# Shaping a nanobody against an ASCH domain protein

The target, an ASCH domain-containing protein from Actinomycetes: MELGSPGEMRAELNGLVLAGTKRATAGLFSDYEEDGEAIEQPGEVMVLVDDDLAEVGRIVITGFEVVPFDQVTDEFARSEGEGFADHAAWAVAHRRFWESYGLVITGETLISCTSFRLANG

The starting nanobody: EVQLVESGGGLVQPGGSLRLSCAASGRSLSTYSMAWFRQAPGQEREFVAGITRRSGRTLYADSVRGRFTNSRDNSKNTLYLQMNSLRAEDTAVYYCAAGGKLSLRGGGLLFTALYWGQGTLVTVSS

The binder's CDR2 loop meets an acidic target helix bearing Asp31, Glu34 and Asp35. CDR3 reaches that helix, the target's N-terminus and a hydrophobic patch around Phe97, Trp98 and Tyr101. Numbering is sequential along each chain.

All structures and binding changes here come from computer prediction, not measurement. Each candidate is compared with the parent sequence, the best design so far.

## R54V + R105K

What happens when both arginines go? Predicted affinity holds steady, and the parent sequence stays. Binder Val54 still rests against target Glu34 but loses its hydrogen bonds. In CDR3, Lys105 keeps salt bridges to target Glu37 and Glu40, though not Asp35. The lost bonds appear dispensable.

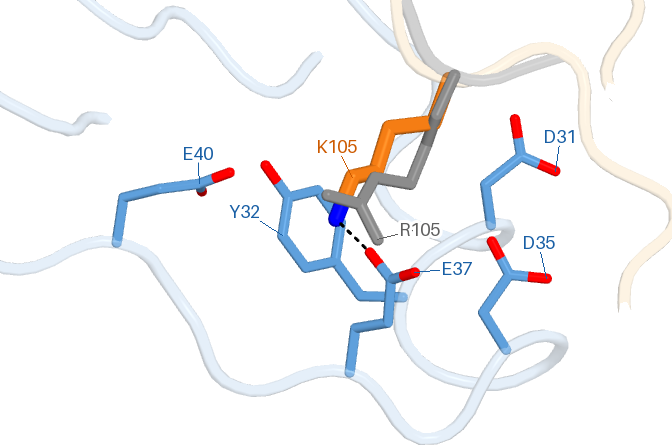
R105K near target Asp35, Glu37 and Glu40, with the old side chain gray, the new orange and target residues blue. Each close-up shows one of several predicted models, with close polar atoms joined by dashes; some don't hold up in repeat predictions, and the text doesn't count them.

## R53P + G108F

How do proline in CDR2 and phenylalanine in CDR3 fare? Computed binding goes down sharply, with no reliable pose. Binder Arg53 had hydrogen-bonded to target Glu34 and Asp35, while Gly108 skimmed target Gly4 and Ser5. Proline's missing backbone NH or phenylalanine's bulk could be responsible.

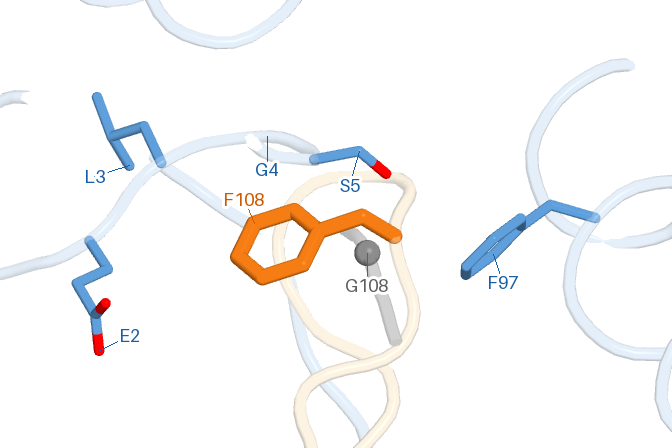
G108F beside target Gly4, Ser5 and Phe97.

## R57Y + L110T

What do two hydroxyl-bearing side chains bring? Predicted affinity falls steeply, and the model cannot place the binder confidently. Its Arg57 had bonded to target Ser30 and Asp31, and Leu110 lay against target Glu2. Tyrosine cannot replace the salt bridge to Asp31, one possible cause.

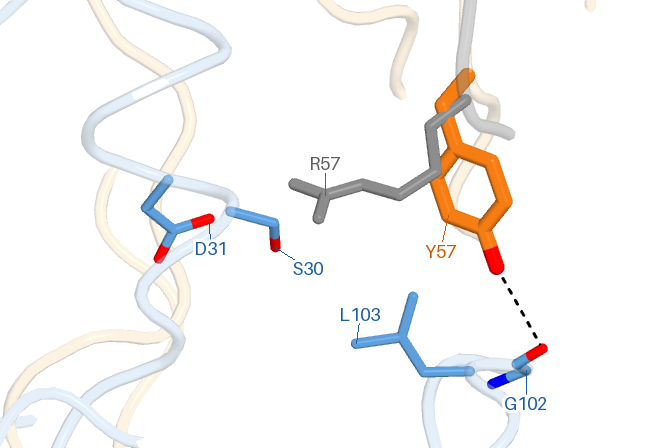
R57Y beside target Ser30, Asp31 and Leu103.

## L29S + G106D

What does an acid do in CDR3? Computed binding is essentially unchanged, so neither substitution is kept. Binder Asp106 trades glycine's backbone bond to target Gly4 for bonds to Lys22, Thr25 and Ala26. Repulsion from target Glu80 and Glu82 may cancel the gain. Binder position 29 stays off the interface.

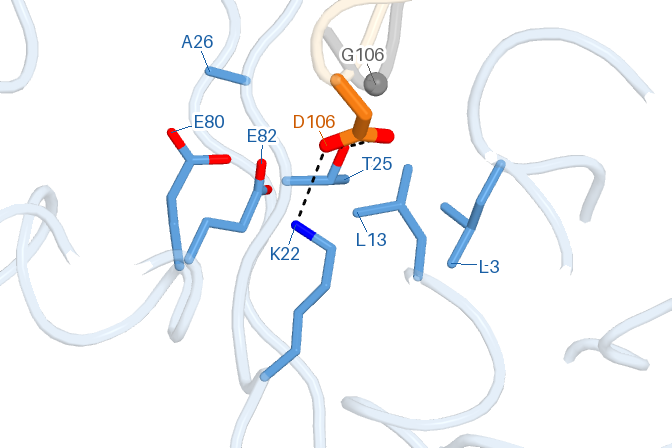
G106D near target Lys22, Thr25, Glu80 and Glu82, with the old binder laid onto the new pose.

## G100S + L110Q

How does a more polar CDR3 perform? It is predicted to bind better and becomes the parent sequence. Binder Gln110 keeps leucine's contact with target Glu2 and adds hydrogen bonds to the Glu2 and Gly4 backbone, which an amide suits. Binder Lys101 gains a salt bridge to Glu2. Binder Ser100 makes no lasting contact but could influence loop shape.

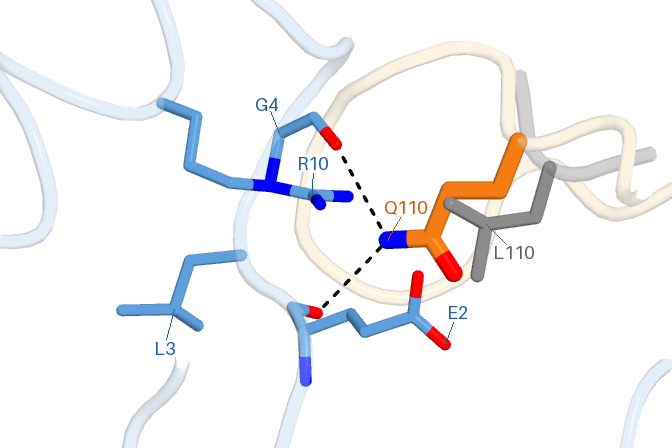
L110Q beside target Glu2 and Gly4.

## L59Q + S103T + L104Y

What follows from swapping two contact leucines and a serine? The candidate is far less likely to bind, by the model, and has no dependable pose. Binder Leu59 and Leu104 had covered the target's Leu103 and aromatic patch, where polar groups may be costly to bury. Binder Ser103 had only grazed the acidic helix.

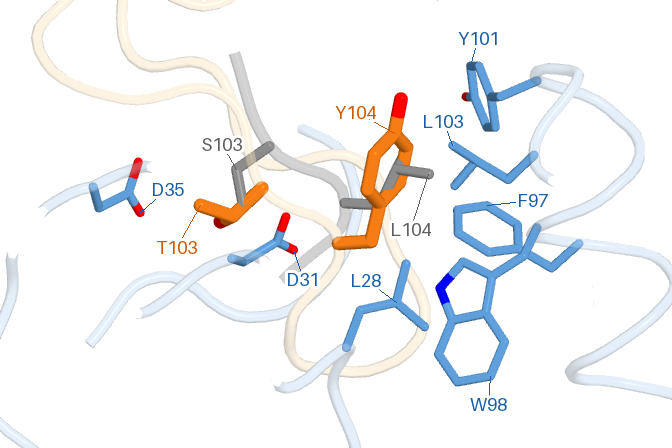
L104Y + S103T near target Asp31, Phe97, Trp98 and Tyr101.

## R57S + G107P

Where do a small serine and a rigid proline lead? Predicted affinity falls drastically, leaving the pose uncertain. Serine lacks binder Arg57's reach and charge toward target Asp31. Proline may also distort CDR3 where Gly107 brushed target Met9 and Phe97.

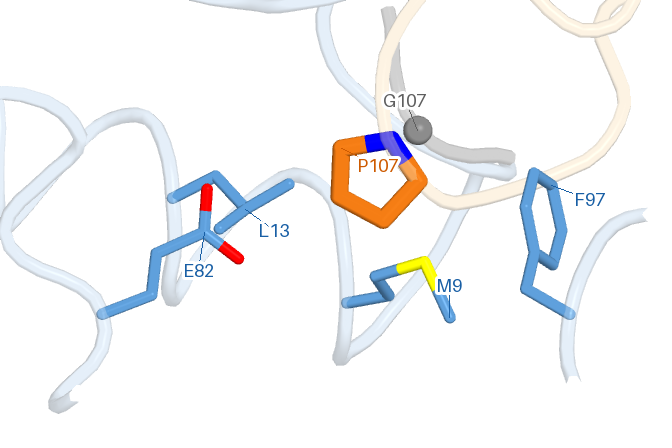
G107P near target Met9, Glu82 and Phe97.

## R54I + L104F + G106D

How does Asp106 fare alongside two hydrophobic substitutions? Computed binding goes down. Binder Ile54 still touches target Glu34, Phe104 keeps leucine's partners, and Asp106 again meets target Lys22 near like charges. Binder Lys101 and Arg105 lose salt bridges to target Glu2 and Glu37, respectively, perhaps through a loop shift.

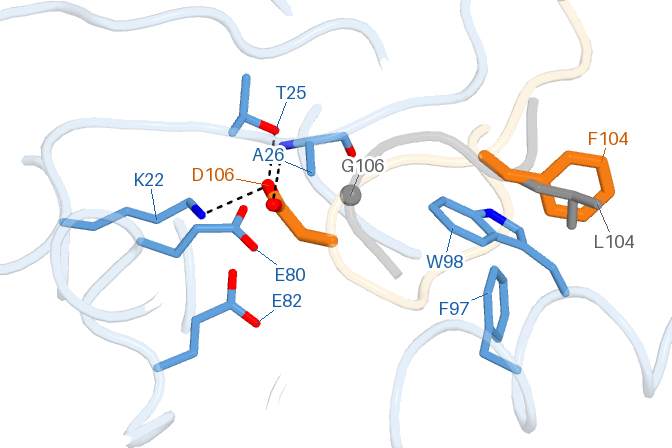
G106D + L104F near target Lys22, Glu82 and Phe97, with the old binder laid onto the new pose.

## R57L + L102N

What if CDR2 gains a leucine and CDR3 loses one? The candidate is predicted to bind much worse, without a trustworthy pose. Binder Leu102 had hardly touched target Asp35, whereas Leu57 gives up arginine's polar bonds. Every Arg57 replacement has now coincided with a collapse, though always with another substitution.

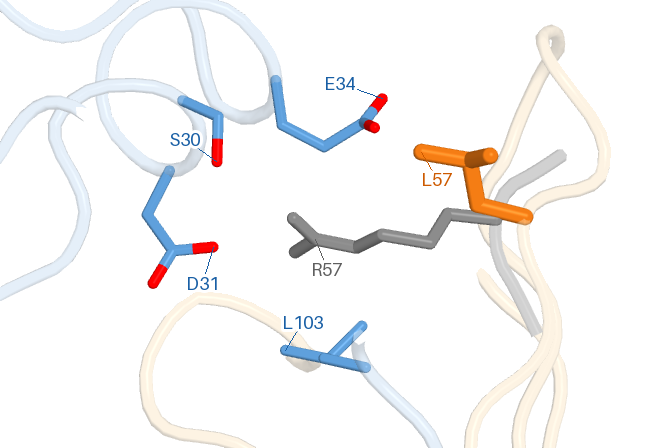
R57L near target Ser30, Asp31 and Leu103, with the variant laid onto the earlier design's pose.

## R54K + G107F + T112D

What comes of this mix of charge changes and an aromatic ring? Predicted affinity rises, and all three substitutions carry forward. Where glycine made glancing contact, binder Phe107 nestles among target Met9, Glu82, Phe84, Ala93, His94 and Phe97. Filling this largely hydrophobic pocket plausibly drives the gain, though it is not tested alone. Binder Lys54 retains contact with target Glu34, while Asp112 brings like charge near target Glu2.

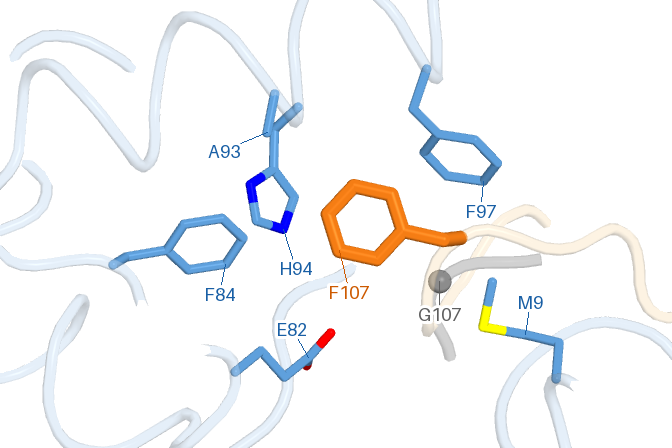
G107F among target Met9, Phe84, Ala93, His94 and Phe97.

## S33H + R53K

What about two substitutions facing the acidic helix? Computed binding goes up, making this the parent sequence. In CDR1, His33 hydrogen-bonds to target Asp35, which serine scarcely reached. Binder Lys53 loosens arginine's hold on target Glu34 and Asp35, so histidine's longer reach is the likelier benefit.

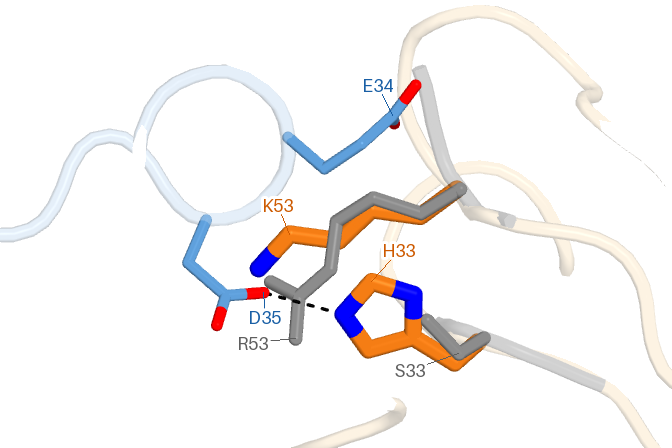
R53K + S33H beside target Glu34 and Asp35.

## L104R + G106S + G108N

How does the CDR3 tip respond to more polar side chains? Predicted affinity falls a long way. Binder Arg104 gains a salt bridge to target Asp31 but no longer packs against Trp98. Replacing lightly contacting glycines, Ser106 bonds to target Thr25 and Asn108 touches Gly4. Charge on the hydrophobic patch, or lost flexibility, may outweigh these additions.

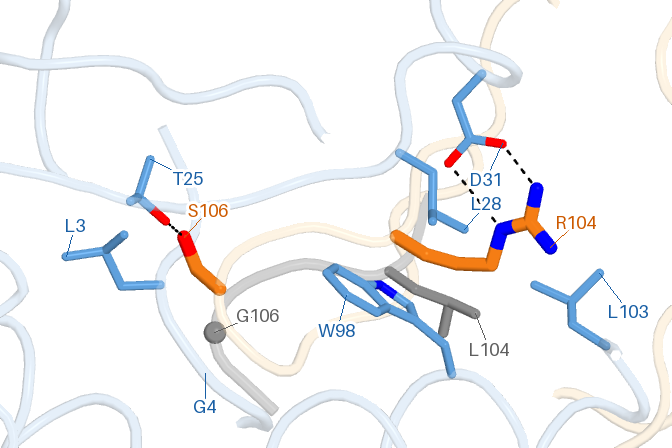
L104R + G106S near target Thr25, Asp31 and Trp98.

## L102K + R105S + F107M

What results from moving a positive charge and replacing the ring? The model finds binding much less likely. Binder Lys102 gains a salt bridge to target Asp31, but Ser105 gives up arginine's contacts with target Met1, Leu3, Thr25 and Tyr32. Binder Met107 misses target Phe84. Lost packing probably dominates.

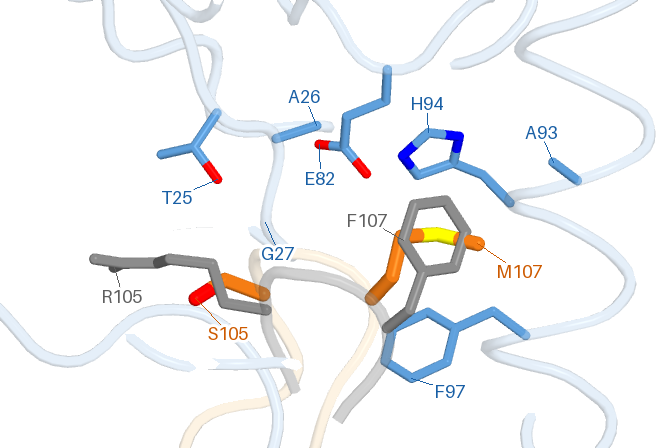
F107M + R105S near target Thr25, His94 and Phe97.

## L102F + L104I

Are these hydrophobic side chains interchangeable? Computed binding goes down dramatically. Binder Phe102 remains peripheral, and Ile104 keeps leucine's packing partners but loses its backbone bond to target Trp98. The salt bridge from binder Lys101 to target Glu2 also disappears. Isoleucine's branching may strain the loop, but the contacts hardly explain so large a drop.

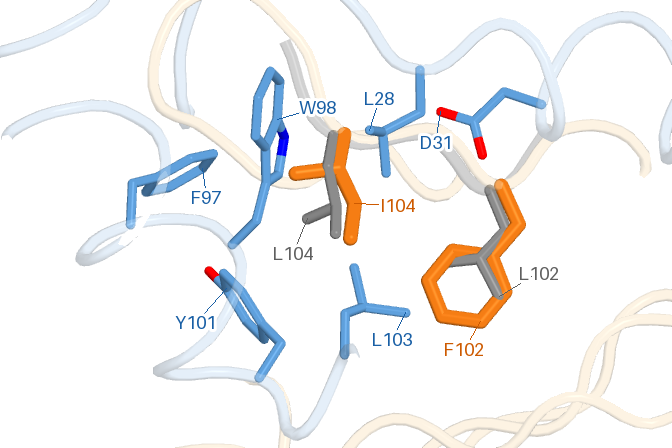
L104I + L102F near target Asp31, Phe97, Trp98 and Tyr101.

## L29I + Q110K + D112T

What does more positive charge do near target Glu2? This candidate is predicted to bind worse. Binder Lys110 pairs with Glu2 and Thr112 removes a like charge, but glutamine's bond to target Gly4 and binder Lys101's bridge to Glu2 are lost. The new bridge may merely replace the old. Binder Ile29, like leucine, makes no steady contact.

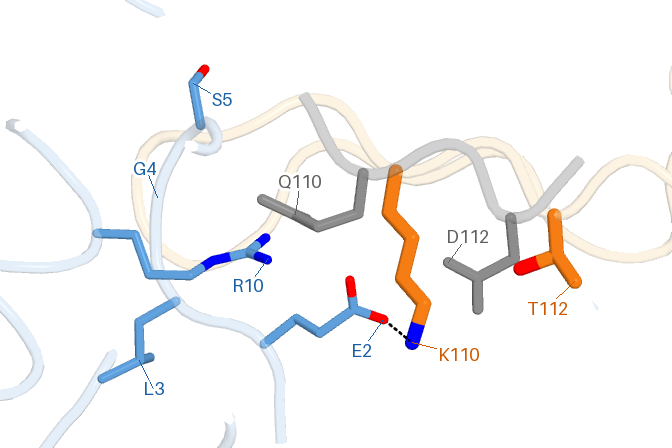
Q110K + D112T near target Glu2 and Gly4.

## F107M + L109I

How does methionine at 107 fare with a different companion? Predicted affinity falls. Binder Met107 touches the same pocket residues as phenylalanine, and Ile109 preserves leucine's contacts with target Ser5 and Tyr101. Binder Arg105 slips off target Met1 and Leu3. A flexible chain may fill the pocket less snugly than a ring.

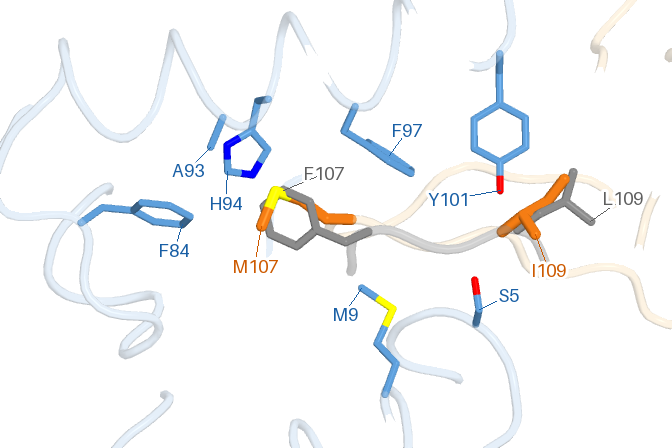
F107M + L109I near target Ser5, Phe84, Phe97 and Tyr101.

## K54N + F107N

What do two asparagines offer? Computed binding goes down substantially. Binder Asn54 stays against target Glu34, but Asn107 exchanges phenylalanine's packing for hydrogen bonds to target Glu82 and His94. Those bonds seem a poor trade for filling the pocket.

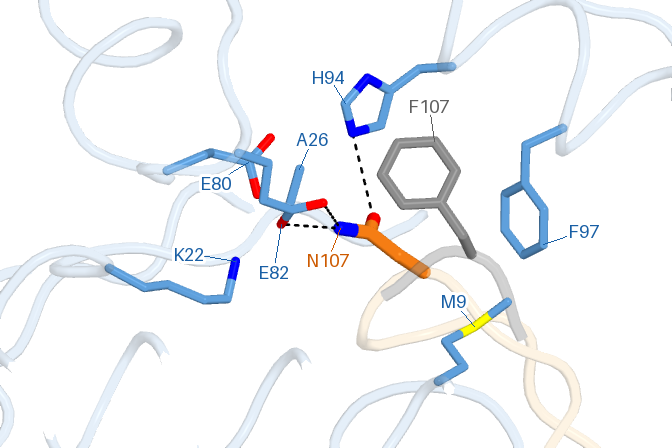
F107N near target Glu82, His94 and Phe97.

## The resulting design

The best design carries S33H + R53K + R54K + G100S + G107F + L110Q + T112D. It has a confidently modelled interface and is predicted to bind far better than the start.

Its sequence: EVQLVESGGGLVQPGGSLRLSCAASGRSLSTYHMAWFRQAPGQEREFVAGITKKSGRTLYADSVRGRFTNSRDNSKNTLYLQMNSLRAEDTAVYYCAAGSKLSLRGFGLQFDALYWGQGTLVTVSS

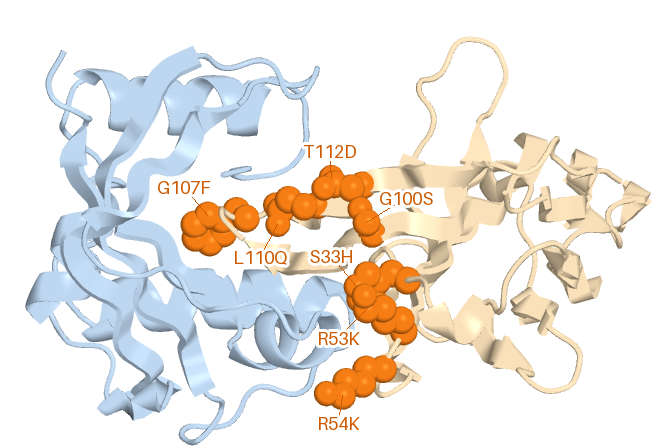
The final complex, with the target pale blue, the binder pale orange and substituted side chains as orange spheres.

## What this target wants

Because substitutions come in groups, each preference is an inference. The predictions favor two hydrophobic anchors in the binder: Phe107 in the pocket by target Phe84 and His94, and Leu104 against target Phe97, Trp98 and Tyr101. Binder Phe47, Leu59 and Leu109 extend that packing.

Along the acidic helix, they favor hydrogen-bond donors: binder His33 toward target Asp35, Thr52 and Ser55 toward Glu34, and Arg57 toward Ser30. Binder position 54 appears more tolerant. At the target's N-terminus, they favor Gln110's amide, Lys101's positive charge and a long basic side chain at binder position 105.

They argue against replacing binder Arg57, Leu104 or Phe107, putting proline in the contact loops, or enlarging Gly108. Above all, they disfavor trading snug hydrophobic packing for extra salt bridges or hydrogen bonds.